The target was a bacterial plasmid stabilization protein. Its site was a mostly helical surface bordered by a strand, with glutamates scattered among aromatic and aliphatic side chains.

Target sequence: MTIFYEERFEFDISEVVEYISEDSRAKGKKFAREIRQAILKIPAFPYKHRQSIYFKDDTIRDLIYKGYVIAYMIDEESESITILGMIKYKEKW

Starting binder, a 116-residue nanobody: QVQLVESGGGLVRTGGSLRLSCAASGSISRISIIKWYRQAPGLQREWIATISGYFMTNYASSVEGRFTGSRENEETVYLYLNNLEPEDTAVYYCEVTDRRTRQSYWGQGTQVTVSS

Here is the predicted structure of the unmutated complex.
């Protein structure tokens, strides 16, 4: 499966990494690396994570990591996964 | 005001290489997403590359493997054009998006001409 990233996700991850980096640049880099590794595991079991609570669409799933939610969409026909965005757990999309 | 200047274009033979640059003047706090486009005479502008800081680095199939984008710093980005073909002849443009304001800016373009 091919992984695509929406522009919203790039902006979201940039803001989170910058926030963490104000405390520690090393922690910011580690967080970005850990997010990448978590995303790269999605194709092996795309439906492992729960159905998104933010979208009314069965193909959209929520990956939760350290209080953040990463929403992604599964497209079986194109065999692709699209990373839609990232928010802190209690925020609105 | 933010102004973008593309440079590095020129005339090269088939198989040659060029390095295009896109430099911001003025007040861009941080570049988030860089997109490269090209426009050959009589054709519509074509997206060829997106380069970002974290996750969005993609190339059009027509240039994948030959073109490589990179970020030099918060104000300057490059596009390396390798193994050029006559079909790559075009005006090349960069579009950058400011991380803070999410506003996008375009340059004036730089000409690339690839001779047989």
């Amino acid at each position: 499966m091919t992984i695509f990233y929406e522009e919203r996700f790039e902006f979201d991850i940039s803001e989170v990494v910058e926030y963490i980096s104000e405390d520690s640049r090393a922690k910011g880099k580690k967080f970005a690396r850990e997010i990448r590794q978590a995303i790269l595991k999605i194709p092996a079991f795309p439906y492992k994570h729960r159905q998104s609570i933010y979208f009314k669409d069965d193909t959209i799933r929520d990956l939760i990591y350290k209080g953040y939610v990463i929403a992604y969409m599964i497209d079986e026909e194109s065999e692709s996964i699209t990373i839609l965005g990232m928010i802190k757990y209690k925020e609105k999309w | 005001q933010v102004q973008l200047v593309e440079s590095g274009g020129g005339l090269v033979r088939t198989g040659g290489s060029l390095r295009l640059s896109c430099a911001a003047s003025g007040s861009i706090s941080r570049i988030s997403i860089i997109k490269w486009y090209r426009q050959a005479p009589g054709l519509q502008r074509e997206w060829i590359a997106t380069i970002s800081g974290y996750f969005m680095t993609n190339y059009a199939s027509s240039v994948e493997g030959r073109f490589t984008g990179s970020r030099e710093n918060e104000e300057t980005v490059y596009l390396y054009l390798n193994n050029l073909e006559p079909e790559d002849t075009a005006v090349y443009y960069c579009e950058v998006t400011d991380r803070r304001t999410r506003q996008s800016y375009w340059g004036q373009g730089t000409q690339v001409t690839v001779s047989s």

Numbering runs sequentially along each chain, not by an antibody scheme. Nothing was measured in a lab: the structures were predicted, and each effect was judged from the computed interface. Every step made substitutions in the best design so far, called the parent.

## Step 1: Ser32

Our calculations indicated that Ser32 to Trp strongly disfavored complex formation. This CDR1 serine had rested against target Phe11, and the variant had no reliable placement. The indole was probably too bulky, and the starting design remained the parent.

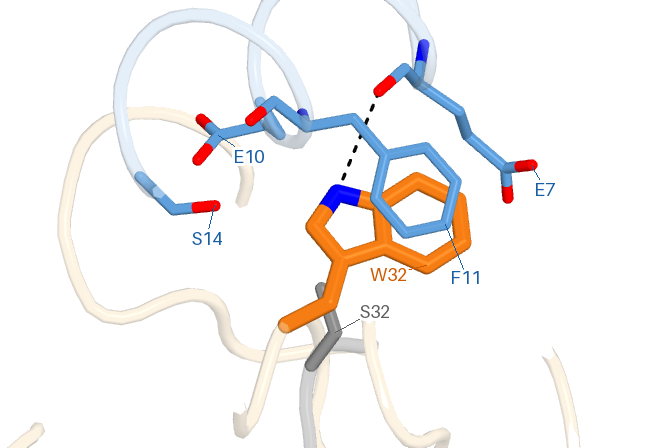
Ser32 to Trp, old side chain gray and new orange, with target Glu7, Glu10, Phe11 and Ser14 in blue. Here and below, any dashes link polar atoms that lie close in one sampled model; some don't hold up in repeat predictions, and the text doesn't count them.

## Step 2: CDR2 and CDR3

Ser52 to Ala, Phe55 to Val, Arg99 to Lys and Arg102 to Met, placed in the parent, seemed highly unfavorable to predicted binding. Ser52 had hydrogen-bonded to target Glu10, Phe55 had nestled among target Tyr5, Phe9, Ile13 and Arg36, and the arginines had reached target Glu18 and Phe11. No convincing complex emerged, and no single substitution could be blamed.

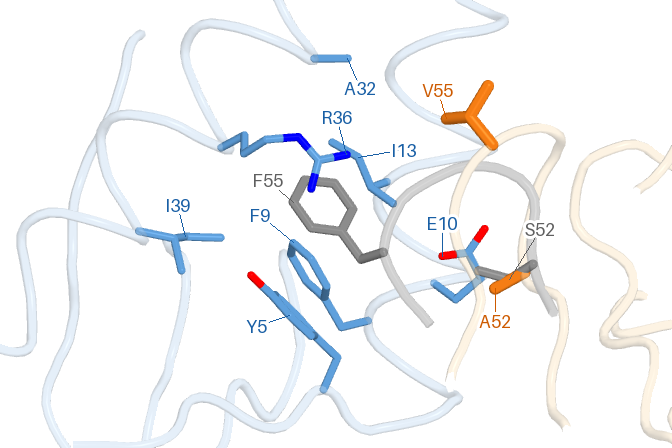
Phe55 to Val and Ser52 to Ala, overlaid on the parent's pose near target Tyr5, Phe9, Glu10 and Ile13.

## Step 3: All three loops

Relative to the parent, Arg30 to Tyr, Lys35 to Leu, Met56 to His and Thr97 to Ile made a much poorer predicted binder, with an uncertain pose. Arg30 and Lys35 had formed salt bridges with target Glu18 and Glu7. Removing those charges may have hurt, as may altered packing against target Glu10 and Phe11.

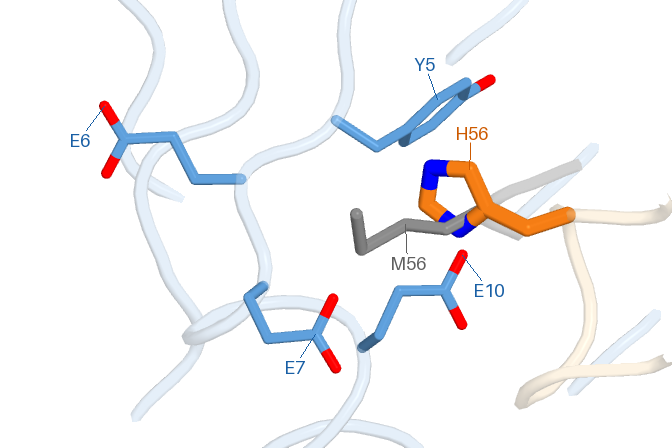
Met56 to His beside target Tyr5, Glu7 and Glu10.

## Step 4: Phe55

Our calculations indicated that Phe55 to Leu alone strongly disfavored association, leaving no dependable pose. Branched leucine perhaps could not follow the ring's reach into the pocket lined by target Tyr5, Phe9, Ile13 and Arg36.

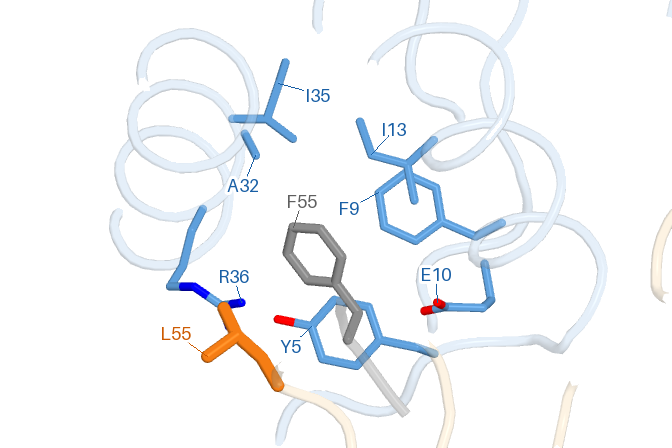
Phe55 to Leu, overlaid on the parent's pose among target Tyr5, Phe9, Ile13 and Arg36.

## Step 5: Ile33

Ile33 to Val appeared unfavorable to modelled binding. The CDR1 isoleucine had touched target Glu7, Glu10 and Phe11, whereas the variant could not be placed confidently. One carbon smaller, valine may have left a gap.

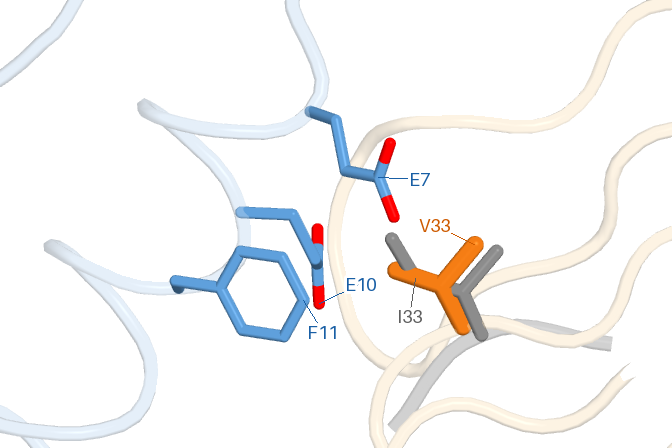
Ile33 to Val facing target Glu7, Glu10 and Phe11.

## Step 6: Ile33 and Tyr54

Ile33 to Lys with Tyr54 to Arg made a far poorer predicted binder than the parent, without a settled pose. Tyr54 in CDR2 had lain across target Ile13, Ser14, Val17 and Ala32. Despite the nearby glutamates, positive charges were probably poor replacements for nonpolar packing.

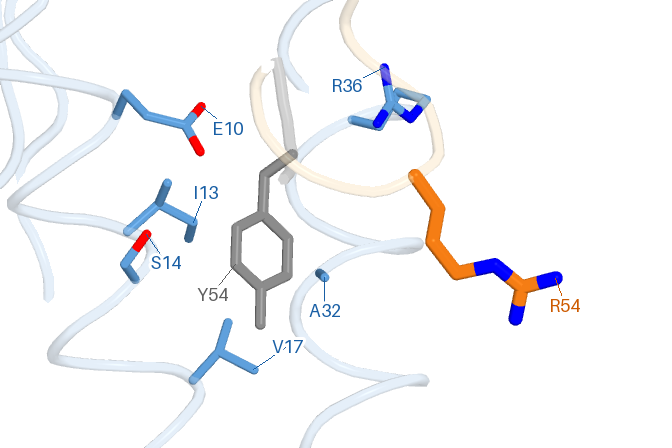
Tyr54 to Arg, overlaid on the parent's pose near target Ile13, Val17 and Ala32.

## Step 7: Met56 and Arg99

Our calculations indicated that Met56 to Leu with Arg99 to Tyr favored complex formation, and this became the parent. Leu56 in CDR2 kept contact with target Glu7 and added Tyr5. Tyr99 in CDR3 gave up a salt bridge to target Glu18 but spread over Ser14, Glu15 and Glu18 on that helix. Broader packing at either position could explain the gain.

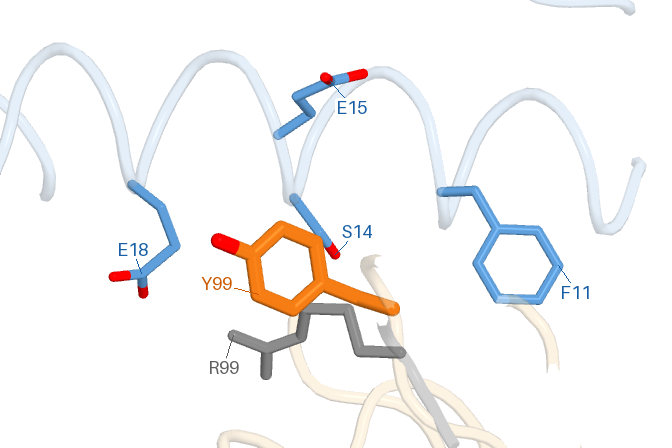
Arg99 to Tyr against target Ser14, Glu15 and Glu18.

## Step 8: Lys35

In the new parent, Lys35 to Asn seemed very unfavorable to computed binding. The CDR1 lysine had paired with target Glu7, while the shorter, neutral asparagine made no lasting contact. That salt bridge likely mattered.

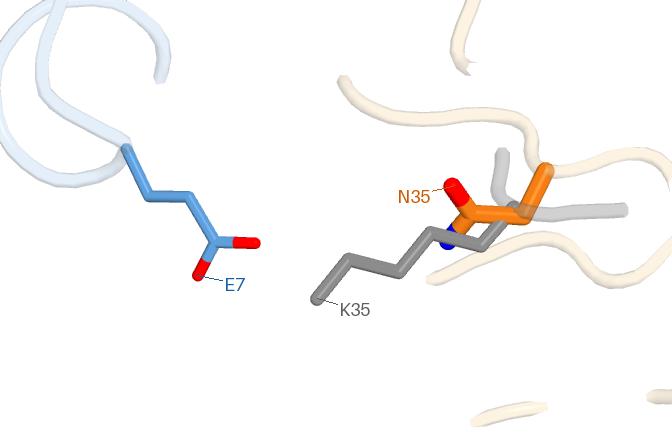
Lys35 to Asn opposite target Glu7.

## Step 9: Ile31 and Ser52

Relative to the parent, Ile31 to Ala with Ser52 to Gly made a better predicted binder, and both were kept. Ile31 had lacked a consistent partner, but Ala31 met target Ser14 and Glu18. Gly52 only grazed target Glu10, losing serine's hydrogen bond. Target Glu18 exchanged its salt bridge with binder Arg30 for a hydrogen bond with binder Tyr54. Smaller side chains may have let the loops resettle.

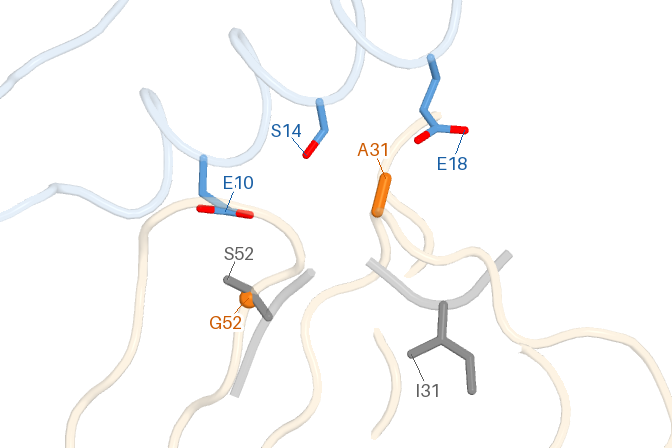
Ile31 to Ala and Ser52 to Gly near target Glu10, Ser14 and Glu18, with the old binder overlaid on the new pose.

## Step 10: Ile33 again

Our calculations indicated that Ile33 to Leu favored complex formation, so it was carried forward. Leucine stayed against target Glu7 and Phe11 but left Glu10. The contacts alone did not explain the gain, though moving the branch outward may have improved the fit.

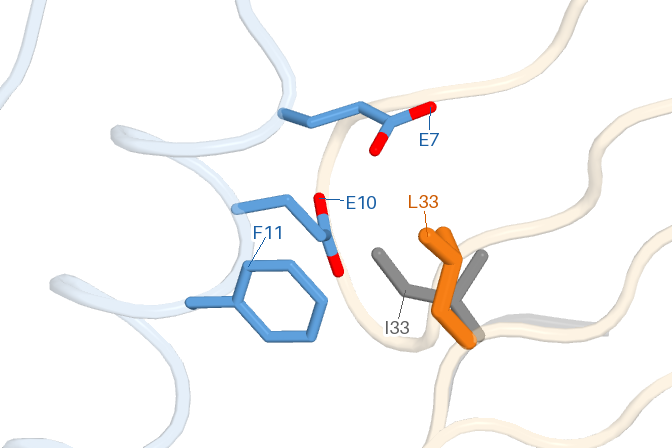
Ile33 to Leu facing target Glu7, Glu10 and Phe11.

## Step 11: CDR2 and Thr97

Phe55 to Met, Leu56 to Pro, Asn58 to Gln and Thr97 to Ile together seemed favorable to predicted binding, and all entered the parent. Met55 occupied the ring's pocket, perhaps flexing where leucine could not. Pro56 touched target Tyr5, while Gln58, longer than the unengaged asparagine, hydrogen-bonded to that residue's backbone. Ile97 offered target Phe11 a more hydrophobic neighbor. CDR2's backbone hydrogen bonds to target Glu10 disappeared, and the credit could not be divided.

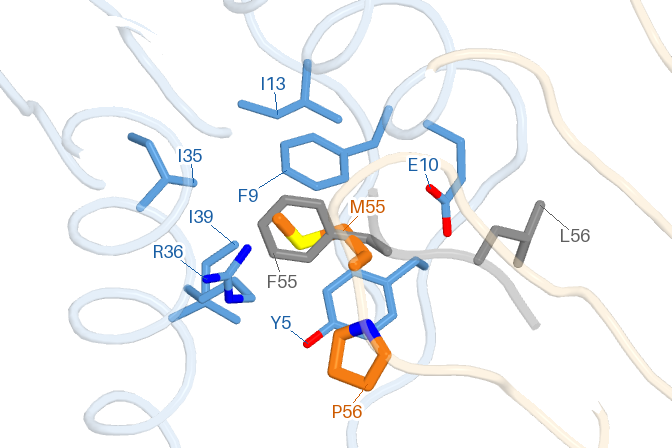
Phe55 to Met and Leu56 to Pro near target Tyr5, Phe9, Ile13 and Arg36.

## Step 12: Tyr54 and Tyr99

Tyr54 to Phe with Tyr99 to Ile made a much poorer predicted binder than the parent. Phe54 kept its packing but lost hydrogen bonds to target Glu18 and Arg36. Ile99 touched target Phe11 and Ser14 but no longer Glu15 or Glu18. The missing hydroxyl at 54, the missing ring at 99, or both may have been responsible.

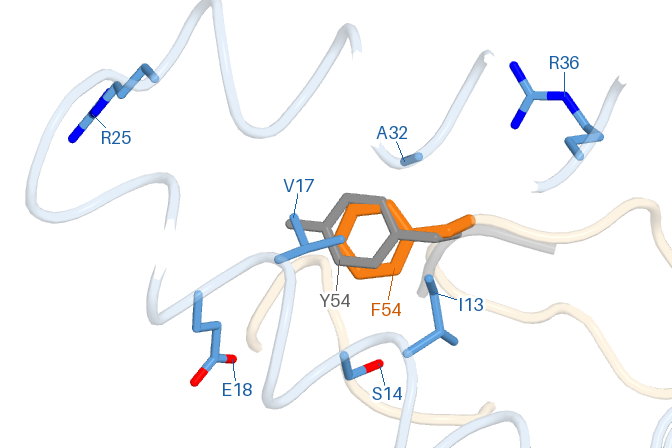
Tyr54 to Phe beside target Val17, Glu18 and Ala32.

## Step 13: Ala31

Our calculations indicated that Ala31 to Pro was roughly neutral toward complex formation, so the parent stayed. Proline, which lacks a backbone NH, kept contact with target Glu18 but lost the hydrogen bond to Ser14. Gains elsewhere, including a hydrogen bond from binder Gln58 to target Glu10, may have compensated.

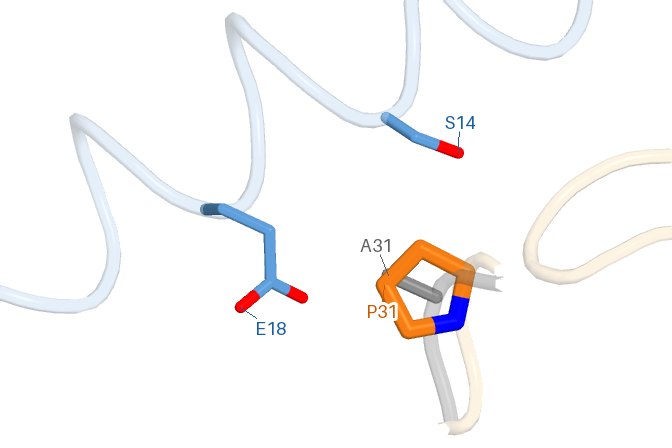
Ala31 to Pro beside target Ser14 and Glu18.

## Step 14: Tyr54

Placed in the parent, Tyr54 to Met appeared highly unfavorable to modelled binding. The nanobody shifted, and Met54 met the target's own Tyr54 instead of the patch around target Val17. This suggested that the binder's tyrosine had helped anchor the pose.

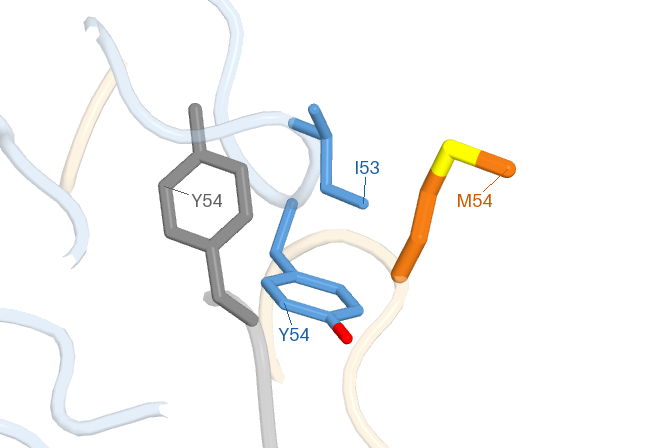
Binder Tyr54 to Met near target Ile53 and Tyr54, with the old binder overlaid on the new pose.

## Step 15: Across the loops

Relative to the parent, Ala31 to Ser, Leu33 to Phe, Tyr54 to Phe and Arg102 to Gly made a far poorer predicted binder, with no trustworthy pose. Tyr54's hydroxyl was removed again, as was the arginine that had paired with target Glu15. Phe33 may also have crowded target Phe11, but these effects were inseparable.

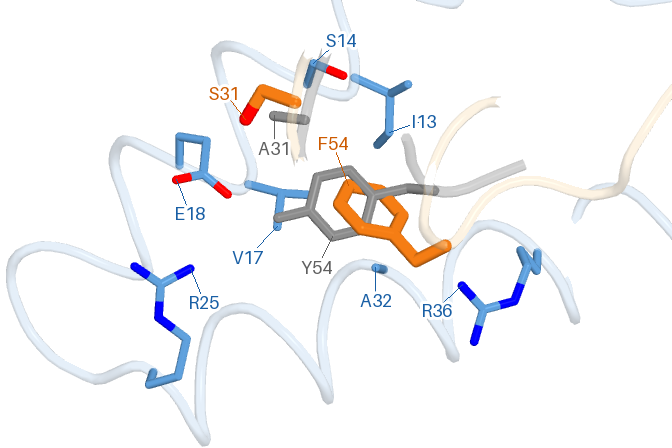
Tyr54 to Phe and Ala31 to Ser, overlaid on the parent's pose near target Ser14, Val17 and Glu18.

## Step 16: Ala31 and Met55

Our calculations indicated that Ala31 to Lys with Met55 to Tyr strongly disfavored association, and the pose became unclear. Lysine may have been too large for alanine's place beside target Glu18, or tyrosine's hydroxyl unwelcome in a pocket that had accepted phenylalanine.

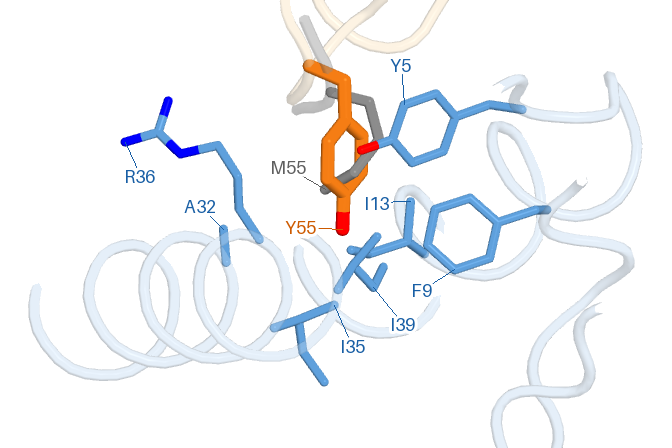
Met55 to Tyr among target Tyr5, Phe9, Ile13 and Arg36.

## Step 17: The glycine pair and CDR3

Gly52 to Glu, Gly53 to His, Tyr99 to His and Arg102 to Pro seemed very unfavorable to predicted binding, yielding no credible complex. Both glycines had skimmed target Glu10, where added bulk could clash and another carboxylate could be repelled. Disturbing CDR3's contacts with target Phe11 and Glu15 may have contributed.

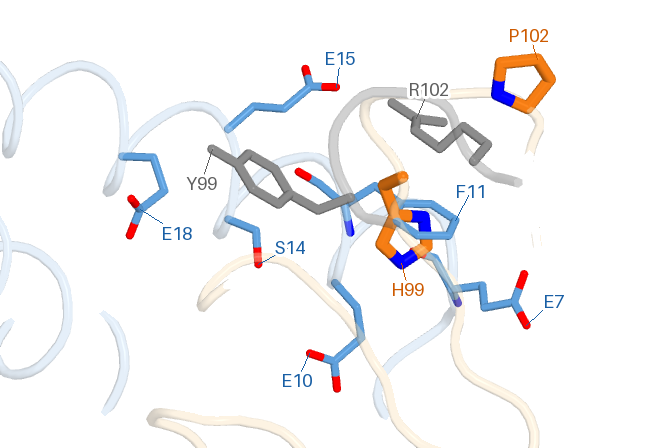
Tyr99 to His and Arg102 to Pro, overlaid on the parent's pose near target Phe11, Glu15 and Glu18.

## What the predictions favored

The best design came from step 11 and carried the substitutions of steps 7, 9, 10 and 11. Its interface was confidently modelled, and its predicted binding was far better than the start's.

Final sequence: QVQLVESGGGLVRTGGSLRLSCAASGSISRASLIKWYRQAPGLQREWIATIGGYMPTQYASSVEGRFTGSRENEETVYLYLNNLEPEDTAVYYCEVIDYRTRQSYWGQGTQVTVSS

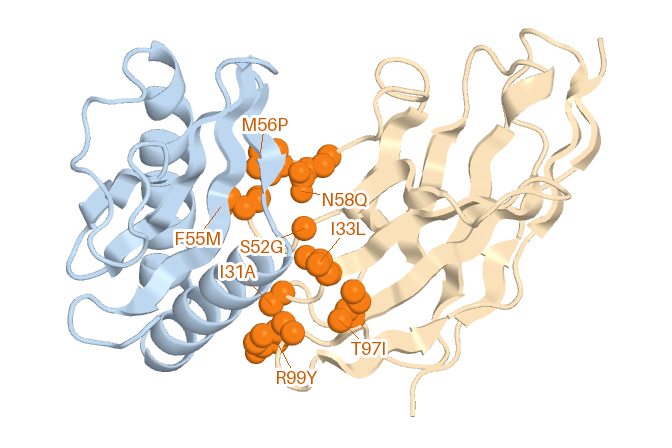
The final complex, with the target pale blue, the binder pale orange and side chains changed from the start as orange spheres.

The predictions favored fitted nonpolar packing alongside well-placed partners for the target's glutamates. Single substitutions gave the clearest evidence: binder Lys35 to pair with target Glu7, Leu33 against target Phe11, and Tyr54 to cover target Val17 and Ala32 while hydrogen-bonding to Glu18. The pocket by target Phe9 accepted Phe or Met at binder position 55.

Grouped substitutions gave less direct support for small residues at binder positions 31 and 52, Pro56 and Gln58 at target Tyr5, Ile97 at target Phe11, and Tyr99 and Arg102 around target Glu15. The models argued against Trp at 32, Val at 33, Asn at 35, Met at 54 and Leu at 55, and gave no support for adding positive charge simply because the surface was acidic.